# Tuning a minibinder against RimM

Target sequence: MPDSELVIVGQVGRPRGVNGEIFITPDTDFPDRFIDLEEILVSIRGNWEKLVIESARLVSGRPVLLFEGMRTPEDVARLTNCDLAVPKKELVELPLGSHYIFDLIGCEVVEKNTGQLLGVVVDVEQYPANDTYIIDTVDGNRILFPAVRQFVSKIDIEAKQITIDPSGIVENENS

Starting binder: SLEELERDYERRRRAIKEKYKNSDDLEAFQREMMQANADYASEKARLKGGEYEPVVGPDGYPRPR

Predicted structure:
Amino acid sequence: MPDSELVIVGQVGRPRGVNGEIFITPDTDFPDRFIDLEEILVSIRGNWEKLVIESARLVSGRPVLLFEGMRTPEDVARLTNCDLAVPKKELVELPLGSHYIFDLIGCEVVEKNTGQLLGVVVDVEQYPANDTYIIDTVDGNRILFPAVRQFVSKIDIEAKQITIDPSGIVENENS
Amino acid sequence: SLEELERDYERRRRAIKEKYKNSDDLEAFQREMMQANADYASEKARLKGGEYEPVVGPDGYPRPR
């Protein structure tokens, strides 16, 4: 698999226990994504090797994996600090409505009813209640827009376009 | 660097506002401003593209906390 089609999702940590389990240090906000994986790519001496995952669970919020054929701490210790990757196409299988920040930045923002270009997303800020799009407008202003279904009608990453209902723009910033 | 990008972006936006402050040509102003915004966003995404960070979308699916 070409390296350009892989995304690093973490690193192998240290062995856990005596039965070949090993901690994972995730590079993702969603450590639960390791729980449903059946296989993963590990960078061993500069080569990506596929390992089959027998079991996966969270221990105090950290992913712990058991690889097929690895039964002792010694079996897995050689993997410590190796990078973990998944194919880029598996990222499009995120939960419905989930998107990567790098895909959202640069999307043009248009009004739902008129198609009028309002601006472009320049950042996404994460808050406990919801994410917020930071949009720099065609008028040179900056608005914060709640990333919620009530006000966001469509996200089209391939077209680099997000369609919004402008009633979600709270005029507490500029009017 | 990201700091240099932010500084250059703010300088460019100020220059566009000054260029058009006495102009009636709204379309030219918005076109130049949108170009500046798009150029900045493109470069910012490229700088962040080396770091993998998924987010919850607008559906209201919260990230686990």
């Amino acid at each position: 698999m070409p390296d350009s089609e892989l995304v690093i999702v973490g690193q192998v940590g240290r062995p856990r226990g005596v039965n070949g389990e090993i901690f994972i240090t995730p590079d993702t906000d969603f450590p639960d994504r390791f729980i449903d994986l059946e296989e993963i790519l590990v960078s061993i001496r500069g080569n990506w090797e596929k390992l089959v995952i027998e079991s996966a669970r969270l221990v105090s919020g950290r992913p712990v994996l058991l690889f097929e054929g690895m039964r002792t701490p010694e079996d897995v210790a050689r993997l410590t600090n190796c990078d973990l990757a998944v194919p880029k196409k598996e990222l499009v299988e995120l939960p419905l409505g989930s998107h990567y920040i790098f895909d959202l930045i640069g999307c043009e923002v248009v009004e739902k009813n008129t198609g009028q270009l309002l601006g472009v997303v320049v950042d996404v800020e994460q808050y406990p209640a919801n994410d917020t799009y930071i949009i720099d407008t065609v008028d040179g202003n900056r608005i914060l827009f709640p990333a919620v279904r009530q006000f966001v009608s469509k996200i089209d990453i391939e077209a680099k376009q997000i369609t919004i209902d402008p009633s979600g723009i709270v005029e507490n910033e500029n009017s | 660097s990201l700091e240099e990008l932010e500084r250059d972006y703010e300088r460019r936006r100020r220059a566009i506002k000054e260029k058009y402050k006495n102009s009636d040509d709204l379309e030219a102003f918005q076109r130049e401003m949108m170009q500046a915004n798009a150029d900045y966003a493109s470069e910012k995404a490229r700088l962040k593209g080396g770091e993998y960070e998924p987010v919850v979308g607008p559906d209201g699916y919260p990230r686990p906390r």

The target is ribosome maturation factor RimM from a candidate division Zixibacteria bacterium. The 65-residue binder starts with two helices against the target's Val120 to Gly140 region, and a tail running past the target's Phe30, Tyr100 and Ile101.

All structures and binding changes here come from computer prediction, with nothing measured in a lab. Each candidate is compared with the parent, the best design so far.

## M34F + P54Y

What if two contacts become aromatic? Met34, in the binder's second helix, rests on target Leu117, Gly119, Val120 and Val138. The tail's Pro54 meets target Phe30, Leu94 and Tyr100.

Prediction: The candidate comes out far behind, with no reliable placement. Either ring may be too bulky.

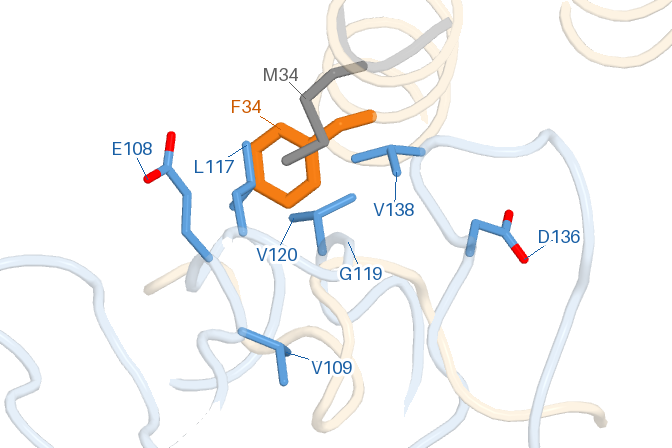
M34F overlaid on the parent's pose near target Leu117 and Val138, with the old side chain gray, the new one orange and target residues blue. Dashes in these pictures mark polar contacts in a single prediction; only those that persist from model to model count as bonds in the text.

## N37L + V55S

Can a polar and a greasy position trade character? The second helix's Asn37 hydrogen-bonds to the backbone of target Asp136 and Thr137. The tail's Val55 touches target His99, Ile101 and Gln126.

Prediction: Predicted binding is weaker. The binder relocates, putting Leu37 against target Phe145, Phe151 and Pro166, perhaps because leucine cannot make asparagine's hydrogen bonds.

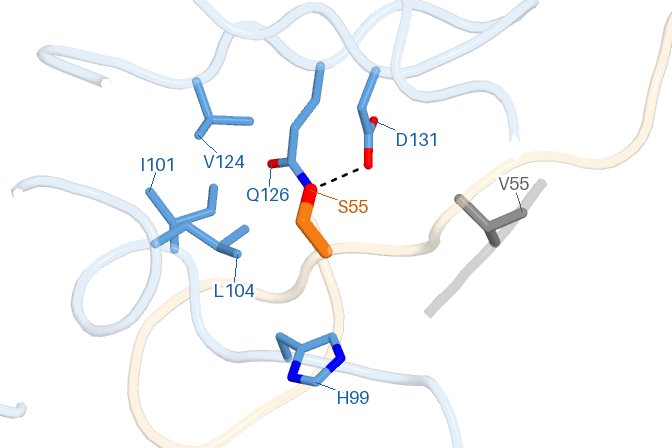
V55S near target Gln126 and Asp131, with the parent overlaid on the new pose.

## E51N

Does a peripheral charge matter? Glu51, in the binder's tail, only grazes target Phe102.

Prediction: The effect is positive, and this becomes the parent. Asn51 finds no lasting partner, but binder Lys48 gains a salt bridge to target Asp123, while binder Pro58 loses contacts. Shedding negative charge near an acidic surface may help.

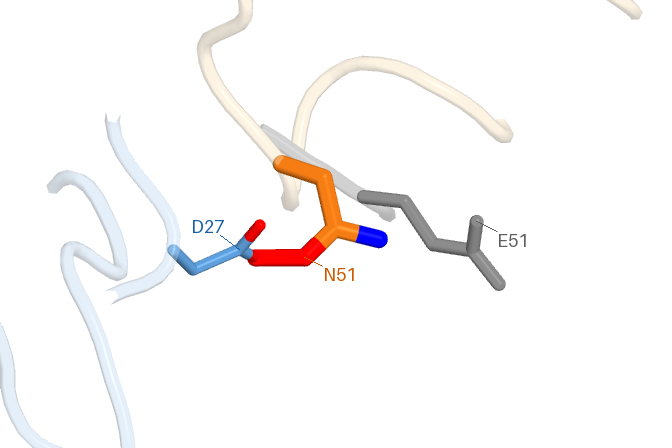
E51N with target Asp27.

## L26K + N37F

How does the second helix take a lysine and a ring? Leu26 has no regular target contact, while Asn37 bonds to the target's backbone.

Prediction: Binding is far less likely, by the model, and no dependable pose emerges. Losing Asn37's bonds is a plausible cause, though untested separately here.

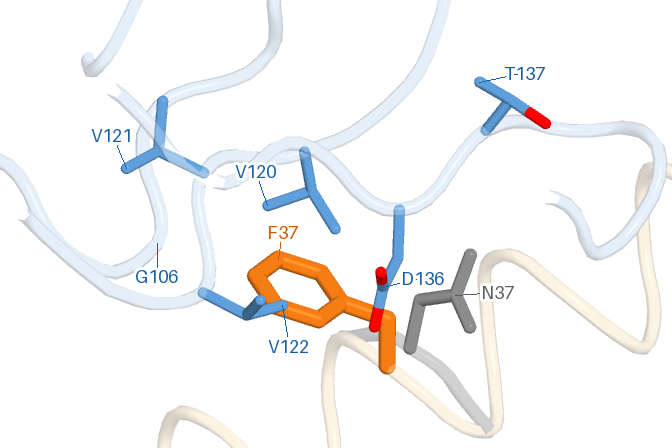
N37F overlaid on the parent's pose near target Val120, Asp136 and Thr137.

## Y9W + V55Y + P58D

What about larger rings and an acid? The first helix's Tyr9 hydrogen-bonds to target Asp136. In this parent's tail, Val55 only brushes target His99 and its surroundings, and Pro58 skims target Gly97 and Arg149.

Prediction: The trio comes out behind. Trp9 touches target Asp136 without the hydrogen bond, a possible cost that Tyr55's new packing on target Phe30, Leu94 and Tyr100 may not repay.

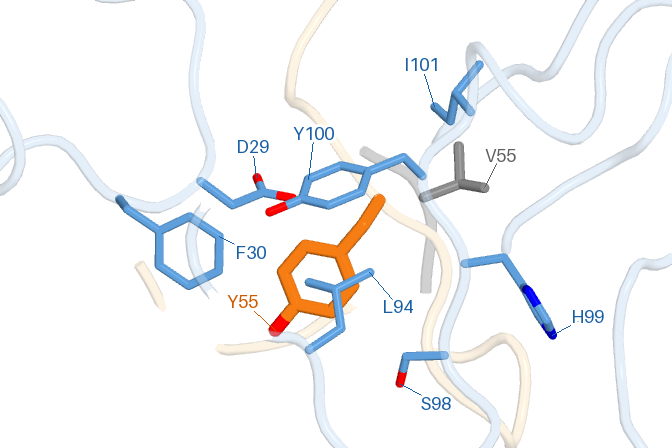
V55Y among target Phe30, Leu94 and Tyr100.

## Q30F + D59I

Can hydrophobic residues replace two polar ones? The second helix's Gln30 touches target Val138 and hydrogen-bonds to target Asp139. The tail's Asp59 lightly contacts target Arg149.

Prediction: The effect is strongly negative, leaving no trustworthy pose. Both mutations remove polar groups beside target charges, so either could be responsible.

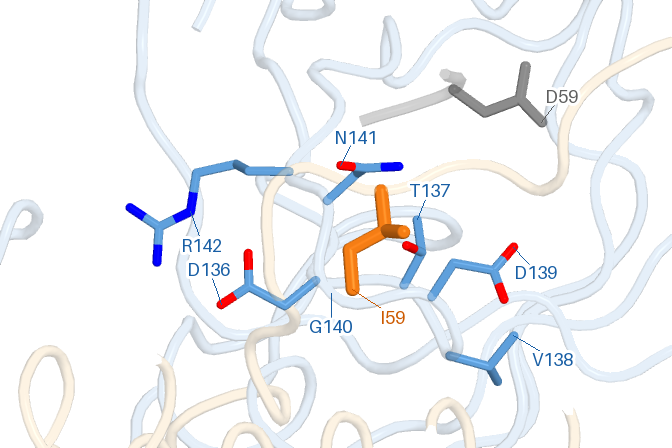
D59I overlaid on the parent's pose, with target Asp136 through Arg142 drawn.

## Q30R + P54R

What do two arginines do? Binder Gln30 bonds to target Asp139, while Pro54 now only brushes target Asp29, His99, Tyr100 and Gln126.

Prediction: The pair comes out ahead and is carried forward. Arg30 forms a salt bridge with target Asp139, and Arg54 with target Asp27 and Asp29. Unlike proline, Arg54 also has a backbone NH to offer, and it pairs with target Ile101's backbone. Charge matching probably contributes.

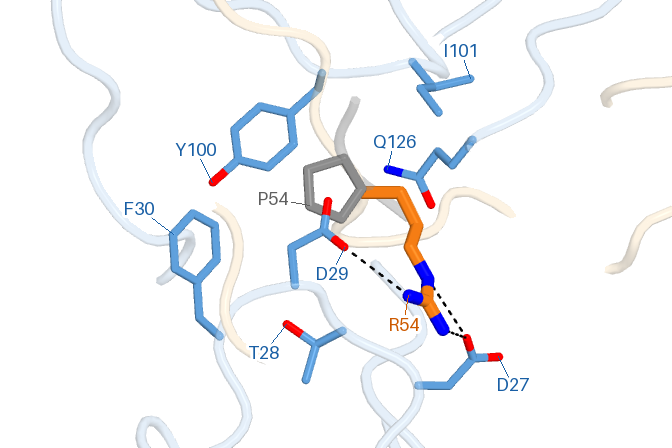
P54R with target Asp27, Asp29 and Ile101.

## N37Y

Can another hydrogen-bonding residue serve at position 37? Binder Asn37 nestles against target Val120 and Asp136, bonding to the backbone there.

Prediction: Modelled binding is much weaker. Tyr37 bonds to target Asp136, but the backbone bonds disappear, and binder Tyr9 and Arg13 lose that aspartate. This lone mutation suggests the spot needs a compact polar side chain, consistent with the leucine and phenylalanine candidates.

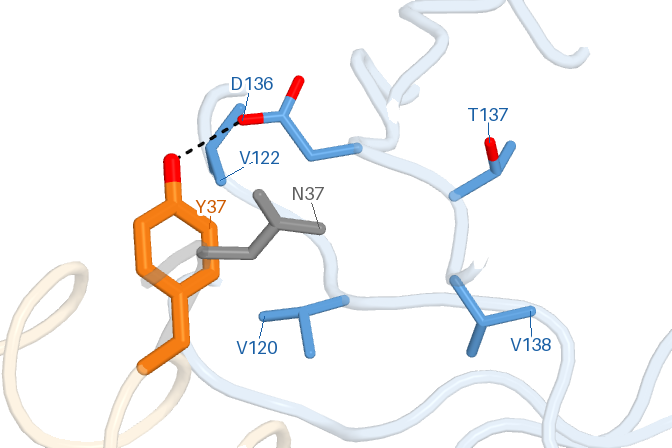
N37Y with target Val122 and Asp136.

## G49K + V55S

How do a lysine and a serine suit the tail? Gly49 hardly reaches target Ile8. Val55 now lies against target Asp29, Phe30, Leu94 and Tyr100.

Prediction: The result is about level, so the parent stays. Lys49 adds a salt bridge to target Asp83, and Ser55 keeps backbone bonds to target Asp29 and Gln126. An extra salt bridge evidently guarantees no gain.

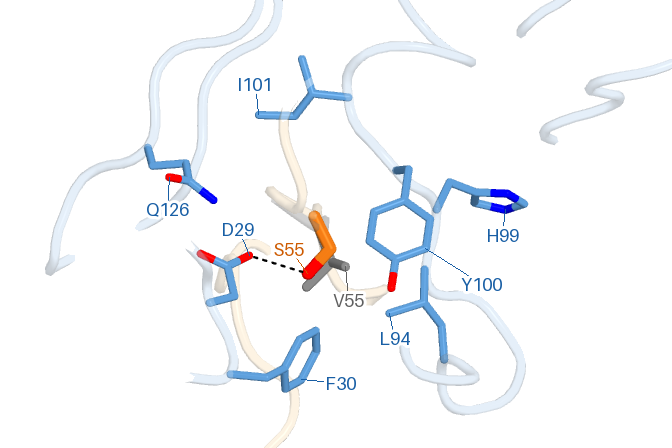
V55S with target Asp29, Leu94 and Tyr100.

## E53Y

Does a ring suit a crowded tail position? Glu53 sits among target Val9, Thr28, Phe30, Leu91 and Tyr100, with a salt bridge to target Arg33 and backbone bonds to target Ile8 and Asp29.

Prediction: The mutation is predicted to be harmful. Tyr53 keeps much of the packing but loses the salt bridge and those backbone bonds. Despite its greasy walls, this pocket seems to prefer an acid.

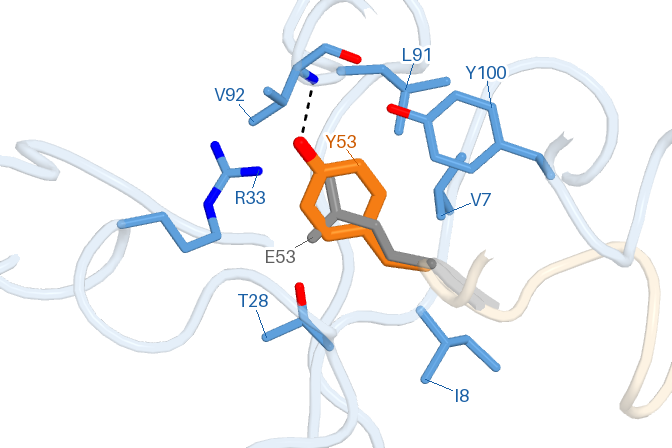
E53Y with target Thr28, Arg33, Leu91 and Tyr100.

## Y52K + V55K + V56A

What happens when the tail becomes less hydrophobic? Tyr52 touches target Ile8 and Asp27; Val55, target Asp29 and Phe30; and Val56, target Ile101, Leu104 and Asp131.

Prediction: Predicted binding is stronger, making this the new parent. Lys52 forms a salt bridge with target Asp27, Lys55 and Ala56 preserve their backbone bonds, and binder Pro58 gains packing on target Val148 and Val152. Positive charge may help, but the three mutations cannot be separated.

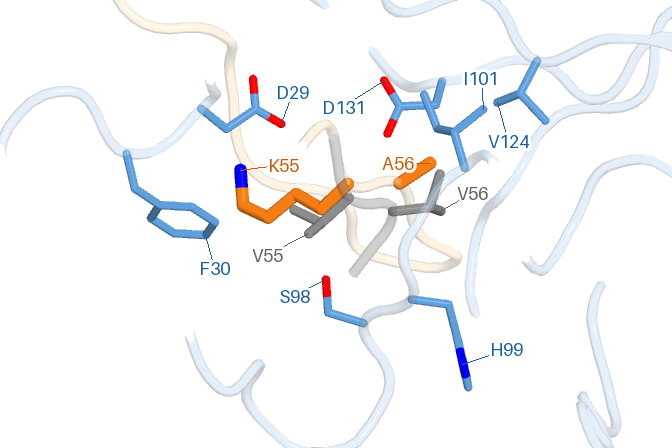
V55K and V56A with target Asp29, His99 and Ile101.

## R13Q + P58G

Can two side chains be trimmed? The first helix's Arg13 bonds to target Gly140's backbone. The tail's Pro58 sits against target Val148, Arg149, Val152 and Ile155.

Prediction: The candidate falls far behind. Gln13 scarcely reaches target Gly140, and Gly58 shifts to target Gly97. Binder Lys17 and Arg30 also lose their bonds, suggesting that the helices' grip loosens.

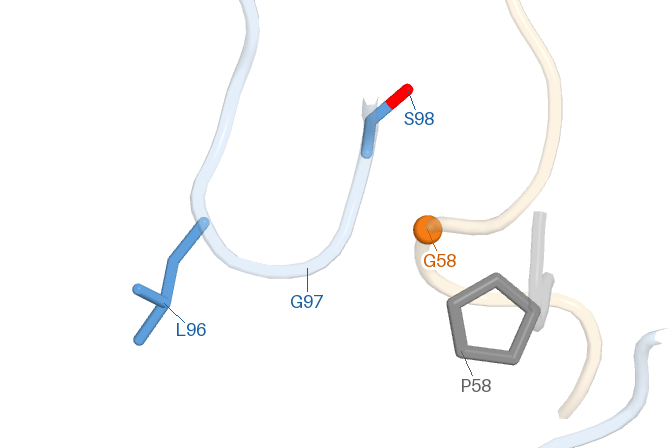
P58G near target Leu96, Gly97 and Ser98, with the parent overlaid on the new pose.

## R54S

How much does the tail's Arg54 contribute? It forms salt bridges with target Asp27 and Asp29 and pairs with target Ile101's backbone.

Prediction: With serine, the design is less likely to bind, by the model. The backbone pairing survives, but both salt bridges vanish, and binder Lys52 and Glu53 lose contacts with target Ile8. The arginine side chain itself appears to matter.

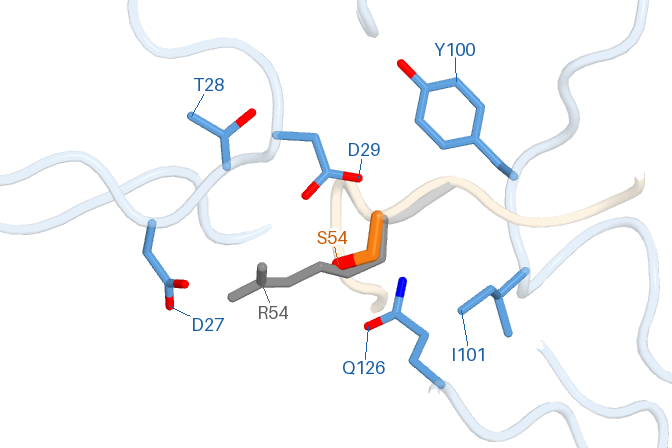
R54S with target Asp27, Asp29 and Ile101.

## P58G + P64K

Does the tail need these prolines? Pro58 occupies the target's Val148 patch, and Pro64 touches target Asp29.

Prediction: Little changes, and the parent is kept. Gly58 leaves the patch, and Lys64 has no persistent partner. This hints that R13Q drove the earlier large drop, although neither candidate tests it alone.

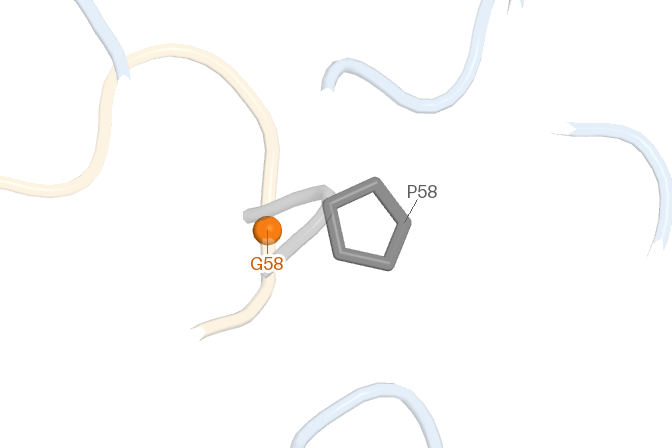
P58G with the parent overlaid on the new pose and no target residue near enough to draw.

## M34L + K55E

What follows from a conservative swap and a charge reversal? Binder Met34 contacts target Leu117, Gly119 and Val138. Binder Lys55 bonds through its backbone to target Asp29 and Gln126.

Prediction: The pair is predicted to be harmless but no improvement, so it is dropped. Leu34 retains target Leu117 and Val138. Glu55 keeps the backbone bonds despite like charges nearby, so the backbone probably matters more than charge here.

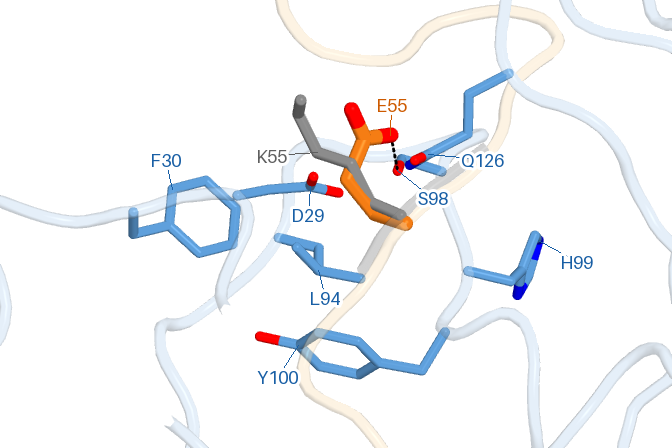
K55E with target Asp29, Ser98 and Gln126.

## R63K

Are two basic residues interchangeable near the tail's tip? Arg63 only skims target Asp29 and Gln126.

Prediction: The effect is roughly neutral, and the parent stands. Lys63 gains a salt bridge to target Asp131, which may be too peripheral to count.

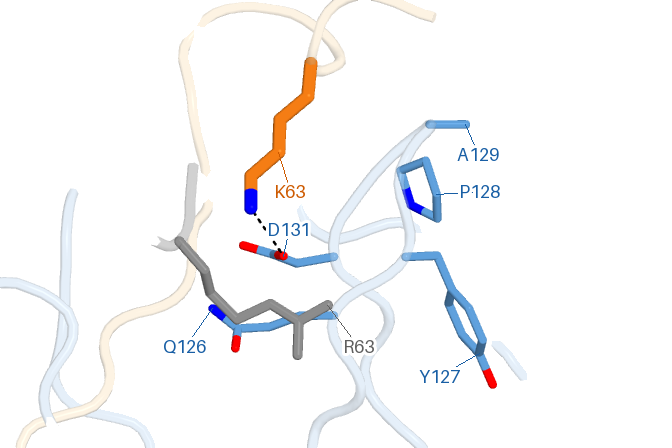
R63K near target Gln126 and Asp131, with the parent overlaid on the new pose.

## The resulting design

The best design carries Q30R + E51N + Y52K + P54R + V55K + V56A. It comes out far ahead of the start in the prediction, with a confidently modelled interface.

Final binder: SLEELERDYERRRRAIKEKYKNSDDLEAFRREMMQANADYASEKARLKGGNKERKAGPDGYPRPR

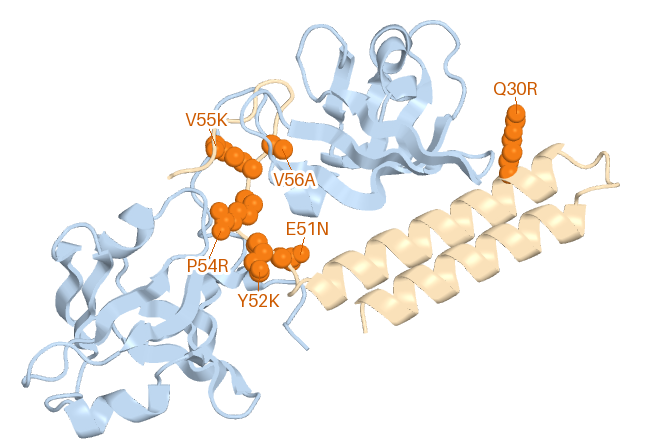
The final complex, with the target pale blue, the binder pale orange and the mutated side chains as orange spheres.

## What RimM wants from a binder

On the helices, the predictions favor a compact asparagine at binder position 37, bonding to the backbone of target Asp136 and Thr137. Less directly, they support Tyr9 at target Asp136, Arg13 at target Gly140, Arg30 at target Asp139, and methionine or leucine at binder position 34.

In the tail, they favor Glu53 facing target Arg33 and Arg54 facing target Asp27 and Asp29, with asparagine over glutamate at position 51. The binder's Lys52 fits that acidic patch too, though it was never tested alone. Binder position 55 accepts varied side chains while keeping its backbone bonds, and the prolines at 58 and 64 appear dispensable.

The predictions argue against replacing polar anchors with bulky or greasy residues: every candidate that introduced an aromatic ring came out behind its parent.